Target, the MBD domain of the Drosophila histone-lysine N-methyltransferase eggless: LDSYSPLAKPLLSGWERLVMRQKTKKSVVYKGPCGKSLRSLAEVHRYLRATENVLNVDNFDFTPDLK

Starting antibody Fv: VH: EVQLVESGGGLVQPGGSLRLSCAASGFTFSDNPMNWVRQAPGKGLEWVGEIHDEGTGYTTHYAESVKGRFTISRDDSKNSLYLQMNSLKTEDTAVYYCARFLDQFGDDPDDPENQDPWGQGTTVTVSS VL: DIVMTQTPLSLSVTPGQPASISCKSSQSIRLSKNSYALNWVLQKPGQSPQRLIYESSNRLSGVPDRFSGSGSGTDFTLKISRVEAEDVGVYYCMQTYRLITFGQGTKLEIK

Predicted starting complex, target first:
Amino acid sequence: LDSYSPLAKPLLSGWERLVMRQKTKKSVVYKGPCGKSLRSLAEVHRYLRATENVLNVDNFDFTPDLK
Amino acid sequence: EVQLVESGGGLVQPGGSLRLSCAASGFTFSDNPMNWVRQAPGKGLEWVGEIHDEGTGYTTHYAESVKGRFTISRDDSKNSLYLQMNSLKTEDTAVYYCARFLDQFGDDPDDPENQDPWGQGTTVTVSS
Amino acid sequence: DIVMTQTPLSLSVTPGQPASISCKSSQSIRLSKNSYALNWVLQKPGQSPQRLIYESSNRLSGVPDRFSGSGSGTDFTLKISRVEAEDVGVYYCMQTYRLITFGQGTKLEIK
């Protein structure tokens, strides 16, 4: 990931992006600095609003194979 | 069985106070933001407020119509949601529902964590 | 606050005929390119409300496929392809983008 990419911001801010493998399926979970697991952009959005976070949904990508 | 059960409604005079409870069962209460929604007689639905989980610091938000008068709290050890209503007005007369509004649904409809429950409501009447 | 405006406020439909309800938000409720924080809620007579549609077009489990949601920008639509007697009640759009607000409701009746 390019350090200027919007997708790099959560990782530089203490978030983790986890690619989970279950049999043949991959899915993405973000774990926030507080430990909360978020499984979709809708969950991220509500969390960011609730915590008045400077990040936004453009900083997150739930496709398993990032480029 | 996923269930939300409201209680604590009743008749109260303007300026009075009342505390509503919502007992949750059948799902992981502590992981979920919870909401209060009300409906005045013959009227539409009005969101009252929300409380988020421990991971957000139990952040709360309120509709402007109740801000400063109502306080939402929760006790995760008792799977309970509360609404403290102070300085009640006649326009607060309504059926009050608690609800979980999921942002994401999984594939299994029988999984309690994929269900979007509302309670049956409890009636608050503010009248002199 | 984001204001949700529904039209019509009342709708009387012959059984088996289609019905369409519109909802307009006062500002963007877009989550991503193809996703909106727009929900549809039904309250049947004498019952608690229940959510039918989330993210503008996704049906909750158990919701018949005659219900469909669509929309983009600030304009959203709930369609019922063939209205049945069990569909009577009041339909609300509900935004969950910033706080939560409901539309005024659309009362659906059978004629």
């Amino acid at each position: 990931l390019d350090s200027y990419s919007p997708l790099a911001k959560p990782l530089l801010s203490g978030w983790e992006r986890l690619v989970m493998r279950q049999k043949t399926k991959k899915s993405v979970v973000y774990k926030g600095p507080c430990g909360k697991s978020l499984r979709s952009l809708a969950e991220v959005h509500r969390y960011l609003r609730a915590t008045e976070n400077v990040l936004n949904v453009d900083n997150f990508d739930f496709t398993p194979d990032l480029k | 069985e996923v269930q939300l059960v409201e209680s604590g409604g009743g008749l109260v005079q303007p300026g009075g106070s009342l505390r509503l409870s919502c007992a949750a069962s059948g799902f992981t209460f502590s992981d979920n933001p919870m909401n209060w929604v009300r409906q005045a007689p013959g009227k539409g639905l009005e969101w009252v407020g929300e409380i988020h989980d421990e991971g957000t610091g139990y952040t709360t938000h309120y509709a402007e119509s109740v801000k400063g008068r109502f306080t939402i709290s929760r006790d995760d050890s008792k799977n309970s949601l509360y609404l403290q209503m102070n300085s009640l007005k006649t326009e607060d007369t309504a059926v009050y529902y608690c609800a979980r509004f999921l942002d994401q649904f999984g594939d299994d409809p029988d999984d309690p964590e994929n269900q979007d429950p509302w309670g049956q409501g409890t009636t608050v009447t503010v009248s002199s | 606050d984001i204001v949700m405006t529904q039209t019509p406020l009342s709708l009387s439909v012959t059984p088996g005929q289609p019905a369409s309800i519109s909802c307009k938000s006062s500002q963007s409720i877009r989550l991503s390119k193809n996703s909106y924080a727009l929900n549809w809620v039904l309250q049947k007579p004498g019952q608690s409300p229940q959510r039918l549609i989330y993210e503008s077009s996704n049906r909750l489990s158990g919701v018949p496929d005659r219900f469909s949601g669509s929309g983009s920008g600030t304009d959203f639509t709930l369609k019922i392809s063939r209205v049945e007697a069990e569909d009577v009640g009041v339909y609300y759009c509900m935004q969950t983008y910033r706080l939560i607000t409901f539309g005024q409701g659309t009362k659906l009746e059978i004629k």

The site centered on the target's helical stretch from L41 to T51, with S40 in the preceding loop and K36 on a strand. CDR-H3 covered target S40, A42, E43 and R46, while CDR-H2 reached K36, R46, Y47, A50 and T51. VL lay by target A42, H45 and R49. Numbering is sequential along each chain. All structures and binding outcomes here were computed, not measured.

## Mutant 1: VH P33Y

VH P33, in CDR-H1, had no consistent contact with the target. With tyrosine there, the binder was predicted to bind about as before, so the start remained the running best. The ring reached target K36 and R46, but VH D53 and H52, respectively, lost their packing against those residues. The gains and losses may have canceled.

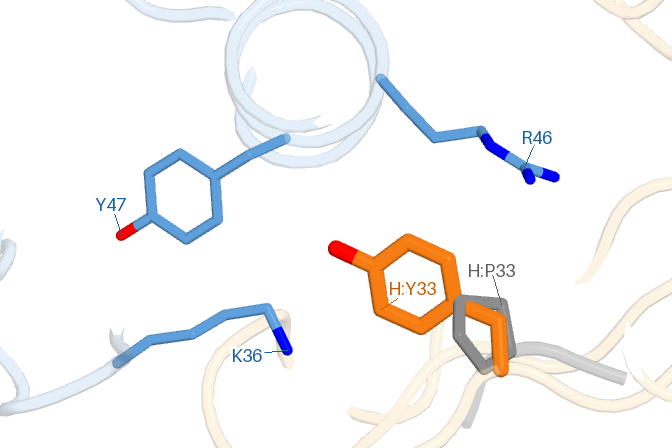
VH P33Y near target K36, R46 and Y47, with the old side chain gray, the new one orange and target residues blue. The close-ups each come from a single predicted structure, whose polar contacts are dashed; the discussion ignores those that don't recur across predictions.

## Mutant 2: VH Q104Y

VH Q104, in CDR-H3, hydrogen-bonded to target S40 and rested against S40 and E43. Relative to the running best, Q104Y was predicted to bind far better, and it was carried forward. Tyrosine lay against target R39 and E43, while neighboring VH D103 gained a backbone hydrogen bond to S40. A broad ring probably suited the aliphatic stems of those two long, charged side chains.

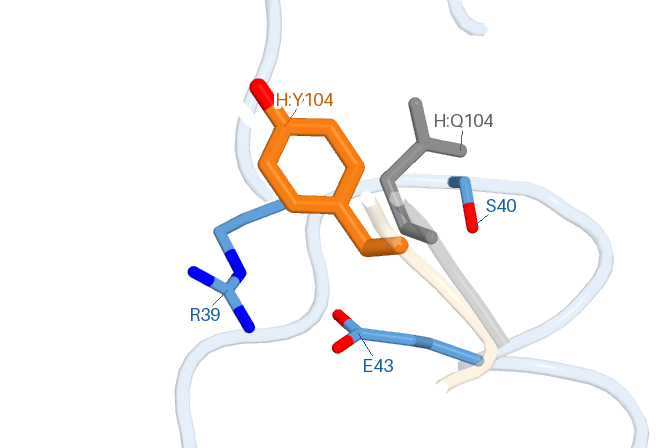
VH Q104Y with target R39, S40 and E43.

## Mutant 3: VH D103N/VL Y97N

Besides its bond to target S40, VH D103 touched A42, E43 and R46 and formed a salt bridge with R46. VL Y97, in CDR-L3, met target H45 through packing and a backbone hydrogen bond. Predicted affinity fell far below that of the running best.

The salt bridge disappeared, as did the backbone bond from VH F101 to target R46. VL N97 added hydrogen bonds to target H45 and R49 but lost the packing on H45. Either mutation, or both, could have caused the drop.

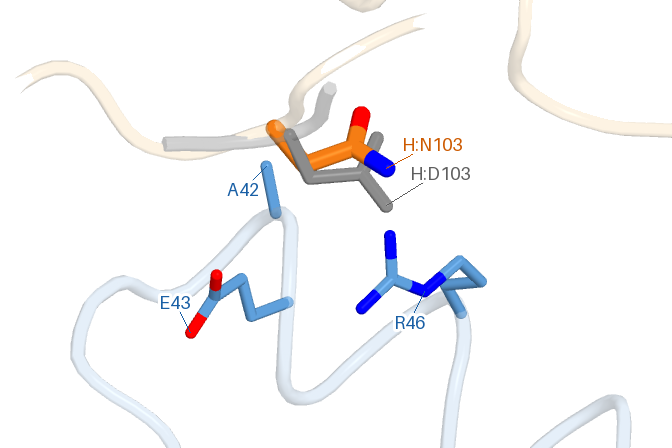
VH D103N with target A42, E43 and R46.

## Mutant 4: VH D103Y

Here VH D103, the salt-bridge partner of target R46, was replaced alone. Modeled binding was essentially unaffected, and the running best stayed. Tyrosine kept the backbone bond to target S40 and contact with A42, E43 and R46, while VL T96 and L99 gained backbone bonds to R46. The salt bridge therefore seemed replaceable when other contacts compensated.

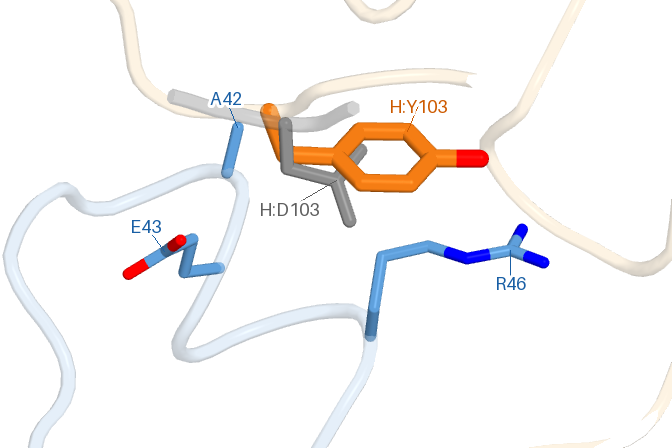
VH D103Y with target A42, E43 and R46.

## Mutant 5: VH H52D

VH H52, in CDR-H2, sat against target R46 and A50. Aspartate appeared to impair binding in the model and was not kept. It formed a salt bridge with R46 but gave up the ring's packing, and hydrogen bonds from VH T59 to target A50 and VH F101 to R46 were lost. A complementary charge apparently did not make up for a poorer fit.

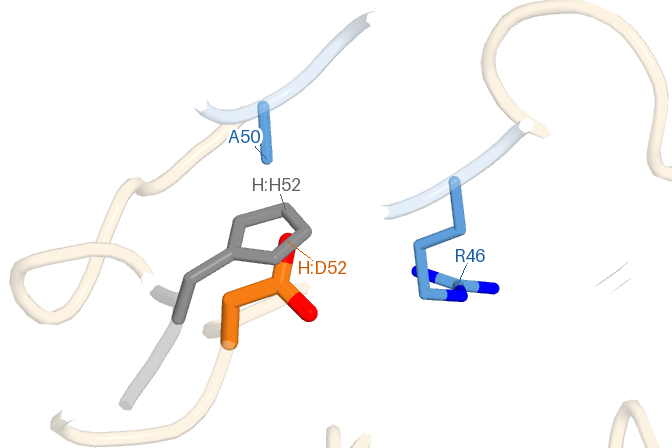
VH H52D with target R46 and A50.

## Mutant 6: VH H52Y

This mutation put a larger ring where VH H52 met target R46 and A50. The binder was expected to bind much as before, and histidine stayed. Tyrosine retained only the A50 contact, and VH T59 lost its bond to that residue's backbone. A new backbone bond from VH D31 to target K36 may have offset the losses.

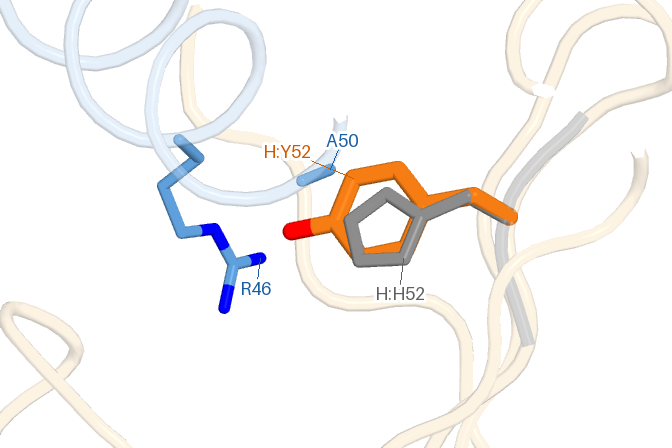
VH H52Y with target R46 and A50.

## Mutant 7: VH P33Y/VL R98G

In the running best, VH P33 only grazed target R46, and VL R98 in CDR-L3 held a positive charge near target R49. The double mutant was predicted to bind better, and both mutations were carried forward.

VH Y33 lay against target R46 and hydrogen-bonded to it. Glycine removed the like-charge pairing, and VL T96 gained a backbone bond to R46. Since P33Y alone had been neutral, relief of repulsion was a plausible contributor, but that test had a different background and R98G was never tried alone.

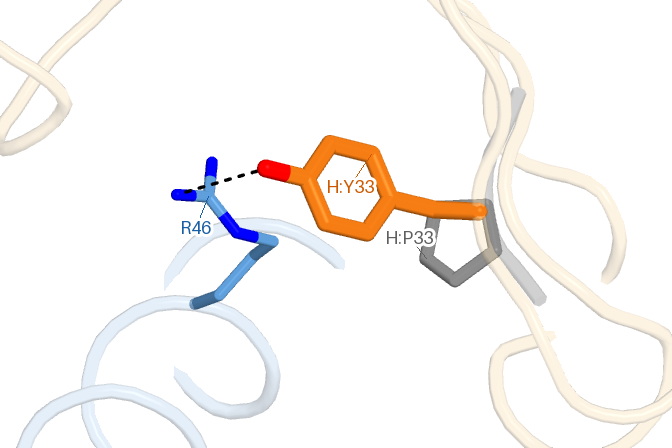
VH P33Y with target R46.

## Mutant 8: VH D103H

VH D103 still paired with target R46, touched A42 and E43, and bonded to S40 through its backbone. With histidine, computed affinity decreased relative to the running best. The ring contacted A42, E43 and R46, but the salt bridge went, along with the hydrogen bond from VH Y33 to R46. Histidine apparently compensated less well than tyrosine had in the earlier background.

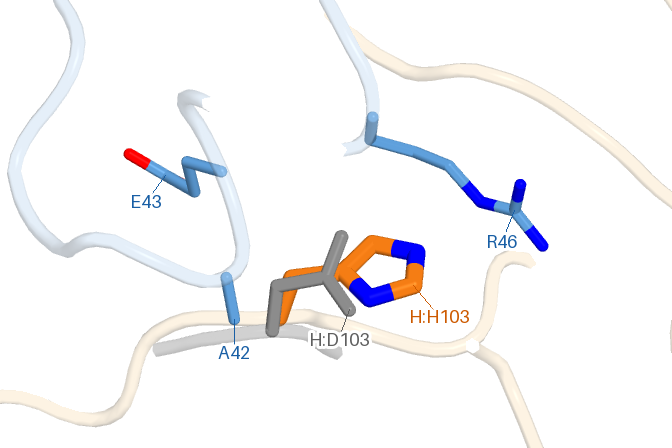
VH D103H with target A42, E43 and R46.

## Mutant 9: VH D53W/T56M

In CDR-H2, VH D53 formed a salt bridge with target K36, and VH T56 nestled against Y47, A50 and T51. Predicted binding suffered, and neither mutation was kept. Tryptophan hardly reached K36, while methionine gained contact with R46 and lost T51. The small polar residues probably fitted better, though their effects could not be separated, and VH D31 took over the pairing with K36.

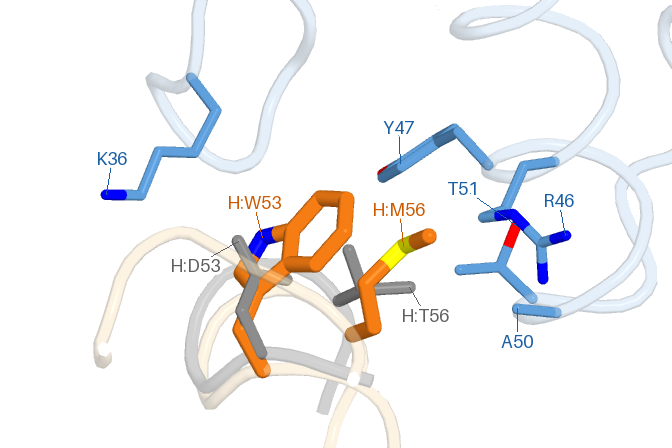
VH D53W/T56M with target K36, R46, Y47, A50 and T51.

## Mutant 10: VH Y104E

VH Y104 covered target R39, S40 and E43. Glutamate was modeled in its place and appeared to weaken binding. It touched the same residues and added hydrogen bonds to R39 and S40, but VH Y33 lost its bond to target R46 and VH T59 its bond to A50. The added polar contacts were probably a poor substitute for the aromatic surface.

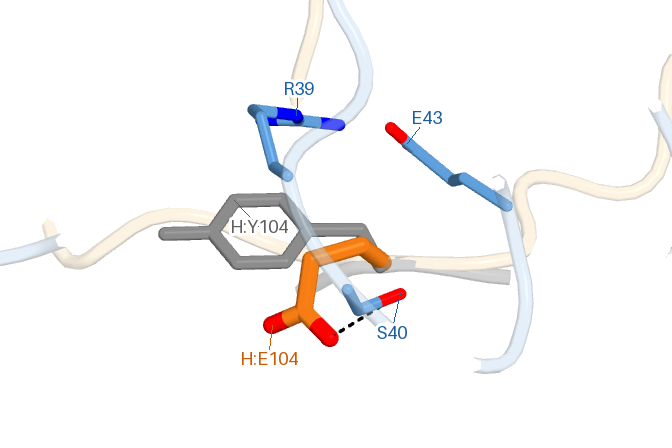
VH Y104E with target R39, S40 and E43.

## Mutant 11: VL L99P

VL L99, in CDR-L3, made only glancing contact with target R49. With proline, the binder was predicted to bind about as readily, and leucine stayed. Proline was just as peripheral, which may explain the tolerance despite some shifted VH contacts.

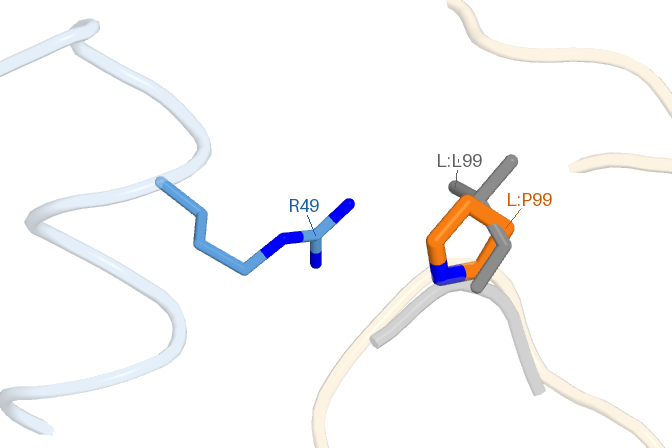
VL L99P with target R49.

## Mutant 12: VH H52W

VH H52 still rested on target R46 and A50. Relative to the running best, tryptophan was predicted to bind worse. It kept both contacts and reached target Y47, but VH Y33 lost its hold on R46 and VH T56 lost Y47. The bulky indole seemed to gain contact at its neighbors' expense.

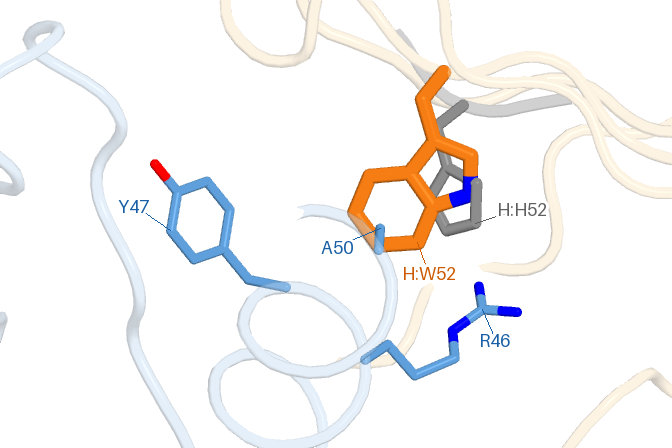
VH H52W with target R46, Y47 and A50.

## Mutant 13: VL L31M

VL L31, in CDR-L1, leaned on target A42 and H45. With methionine, predicted affinity dropped below the running best. It touched the same residues, so the local contacts did not explain the result. Branched leucine may have fitted more firmly, and the lost bonds from VH Y33 and VL T96 to target R46 may also have mattered.

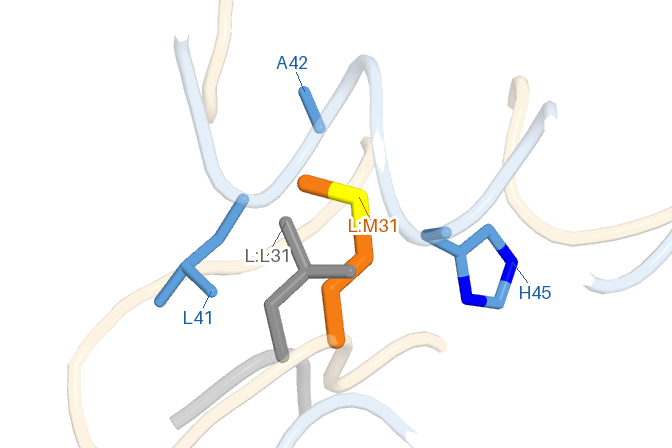
VL L31M with target L41, A42 and H45.

## Mutant 14: VH Y104D

A short acid replaced the VH Y104 ring that spanned target R39, S40 and E43. Binding suffered in the model. Aspartate no longer reached R39 and placed its negative charge near E43, so lost packing and repulsion probably both contributed.

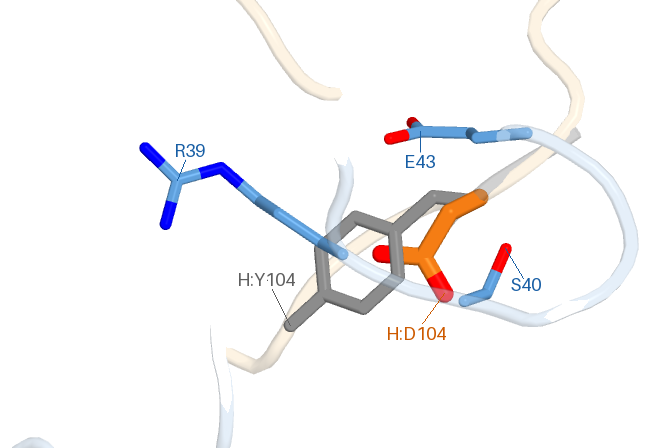
VH Y104D with target R39, S40 and E43.

## Mutant 15: VL G98T

VL G98 only brushed target R49. Threonine appeared to impair modeled binding, so glycine stayed. The new side chain pressed against R49, but target R46 lost its hydrogen bonds with VH Y33 and VL T96 and its contact with VH H52. Glycine may have allowed a loop shape that a β-branched residue disfavored.

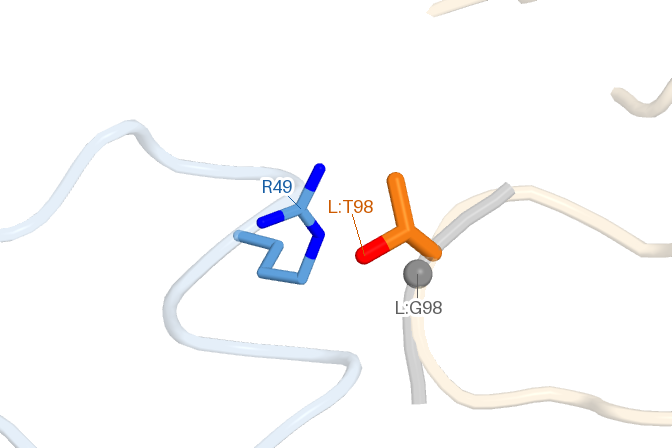
VL G98T with target R49.

## Mutant 16: VH Y104G/VL I100K

VH Y104 lay across target R39, S40 and E43, whereas VL I100 in CDR-L3 had no stable target contact. With both replaced, the binder was predicted to bind far less readily. The model could not place it reliably, leaving no contacts to interpret. Losing the ring was a plausible cost, but the lysine could also have disturbed CDR-L3.

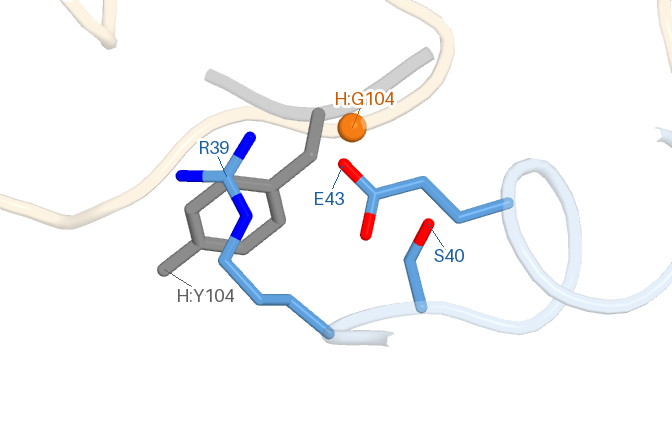
VH Y104G with target R39, S40 and E43.

## Mutant 17: VL A37L

VL A37, in CDR-L1, made no lasting contact with the target. Relative to the running best, leucine was predicted to bind slightly better, and it was kept. It reached target H45, while VL L31 gained contact with L41 and VL Y97 added a backbone bond to R49. The longer side chain probably filled a small gap beside the helix.

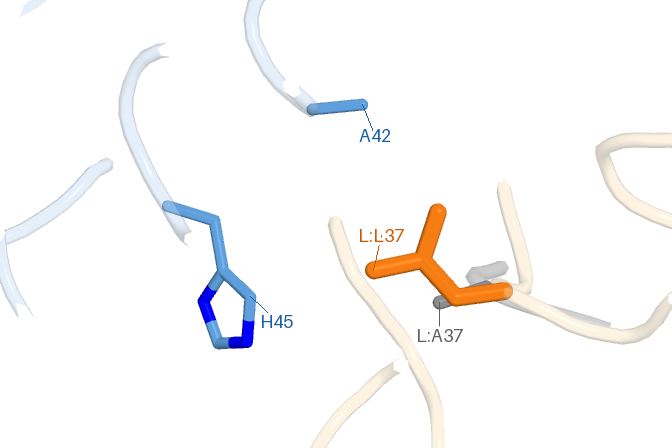
VL A37L with target A42 and H45.

## The final design and what the predictions favored

The overall best was mutant 17, carrying VH P33Y/Q104Y and VL A37L/R98G, and it was predicted to bind far better than the start.

Final sequence: VH: EVQLVESGGGLVQPGGSLRLSCAASGFTFSDNYMNWVRQAPGKGLEWVGEIHDEGTGYTTHYAESVKGRFTISRDDSKNSLYLQMNSLKTEDTAVYYCARFLDYFGDDPDDPENQDPWGQGTTVTVSS VL: DIVMTQTPLSLSVTPGQPASISCKSSQSIRLSKNSYLLNWVLQKPGQSPQRLIYESSNRLSGVPDRFSGSGSGTDFTLKISRVEAEDVGVYYCMQTYGLITFGQGTKLEIK

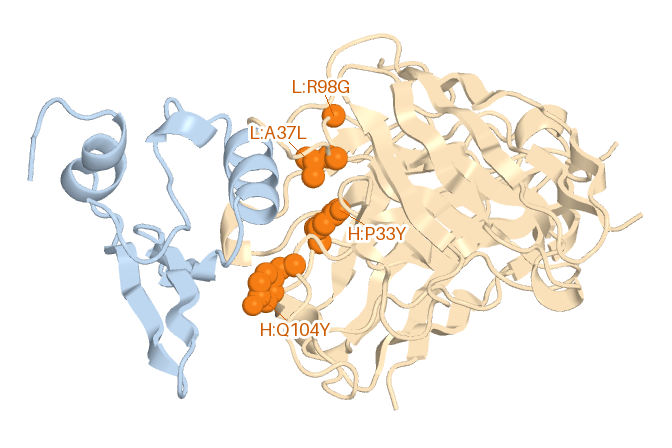
The whole final complex, with the target pale blue, the binder pale orange and side chains that differ from the start as orange spheres.

The predictions most clearly favored tyrosine at VH 104, spread over target R39, S40 and E43. Around target R46, they favored VH Y33 for a hydrogen bond and packing, a modest ring at VH 52, and aspartate at VH 103. Tyrosine was tolerated at the last two positions in an earlier background. VH D53, T56 and T59 supplied an acid for target K36 and small polar side chains near A50, though none was tested alone.

On the VL side, the predictions favored leucines at 31 and 37 against the patch formed by target L41, A42 and H45, with VL Y97 retained beside H45. Glycine did best among the residues tried at VL 98, near target R49.

The things to avoid were acids at VH 104, aspartate or tryptophan at VH 52, histidine at VH 103, paired bulky residues at VH 53 and 56, methionine at VL 31, and threonine or probably a positive charge at VL 98. An added hydrogen bond or salt bridge generally did not improve predicted binding when it cost existing packing or loosened the contacts around target R46.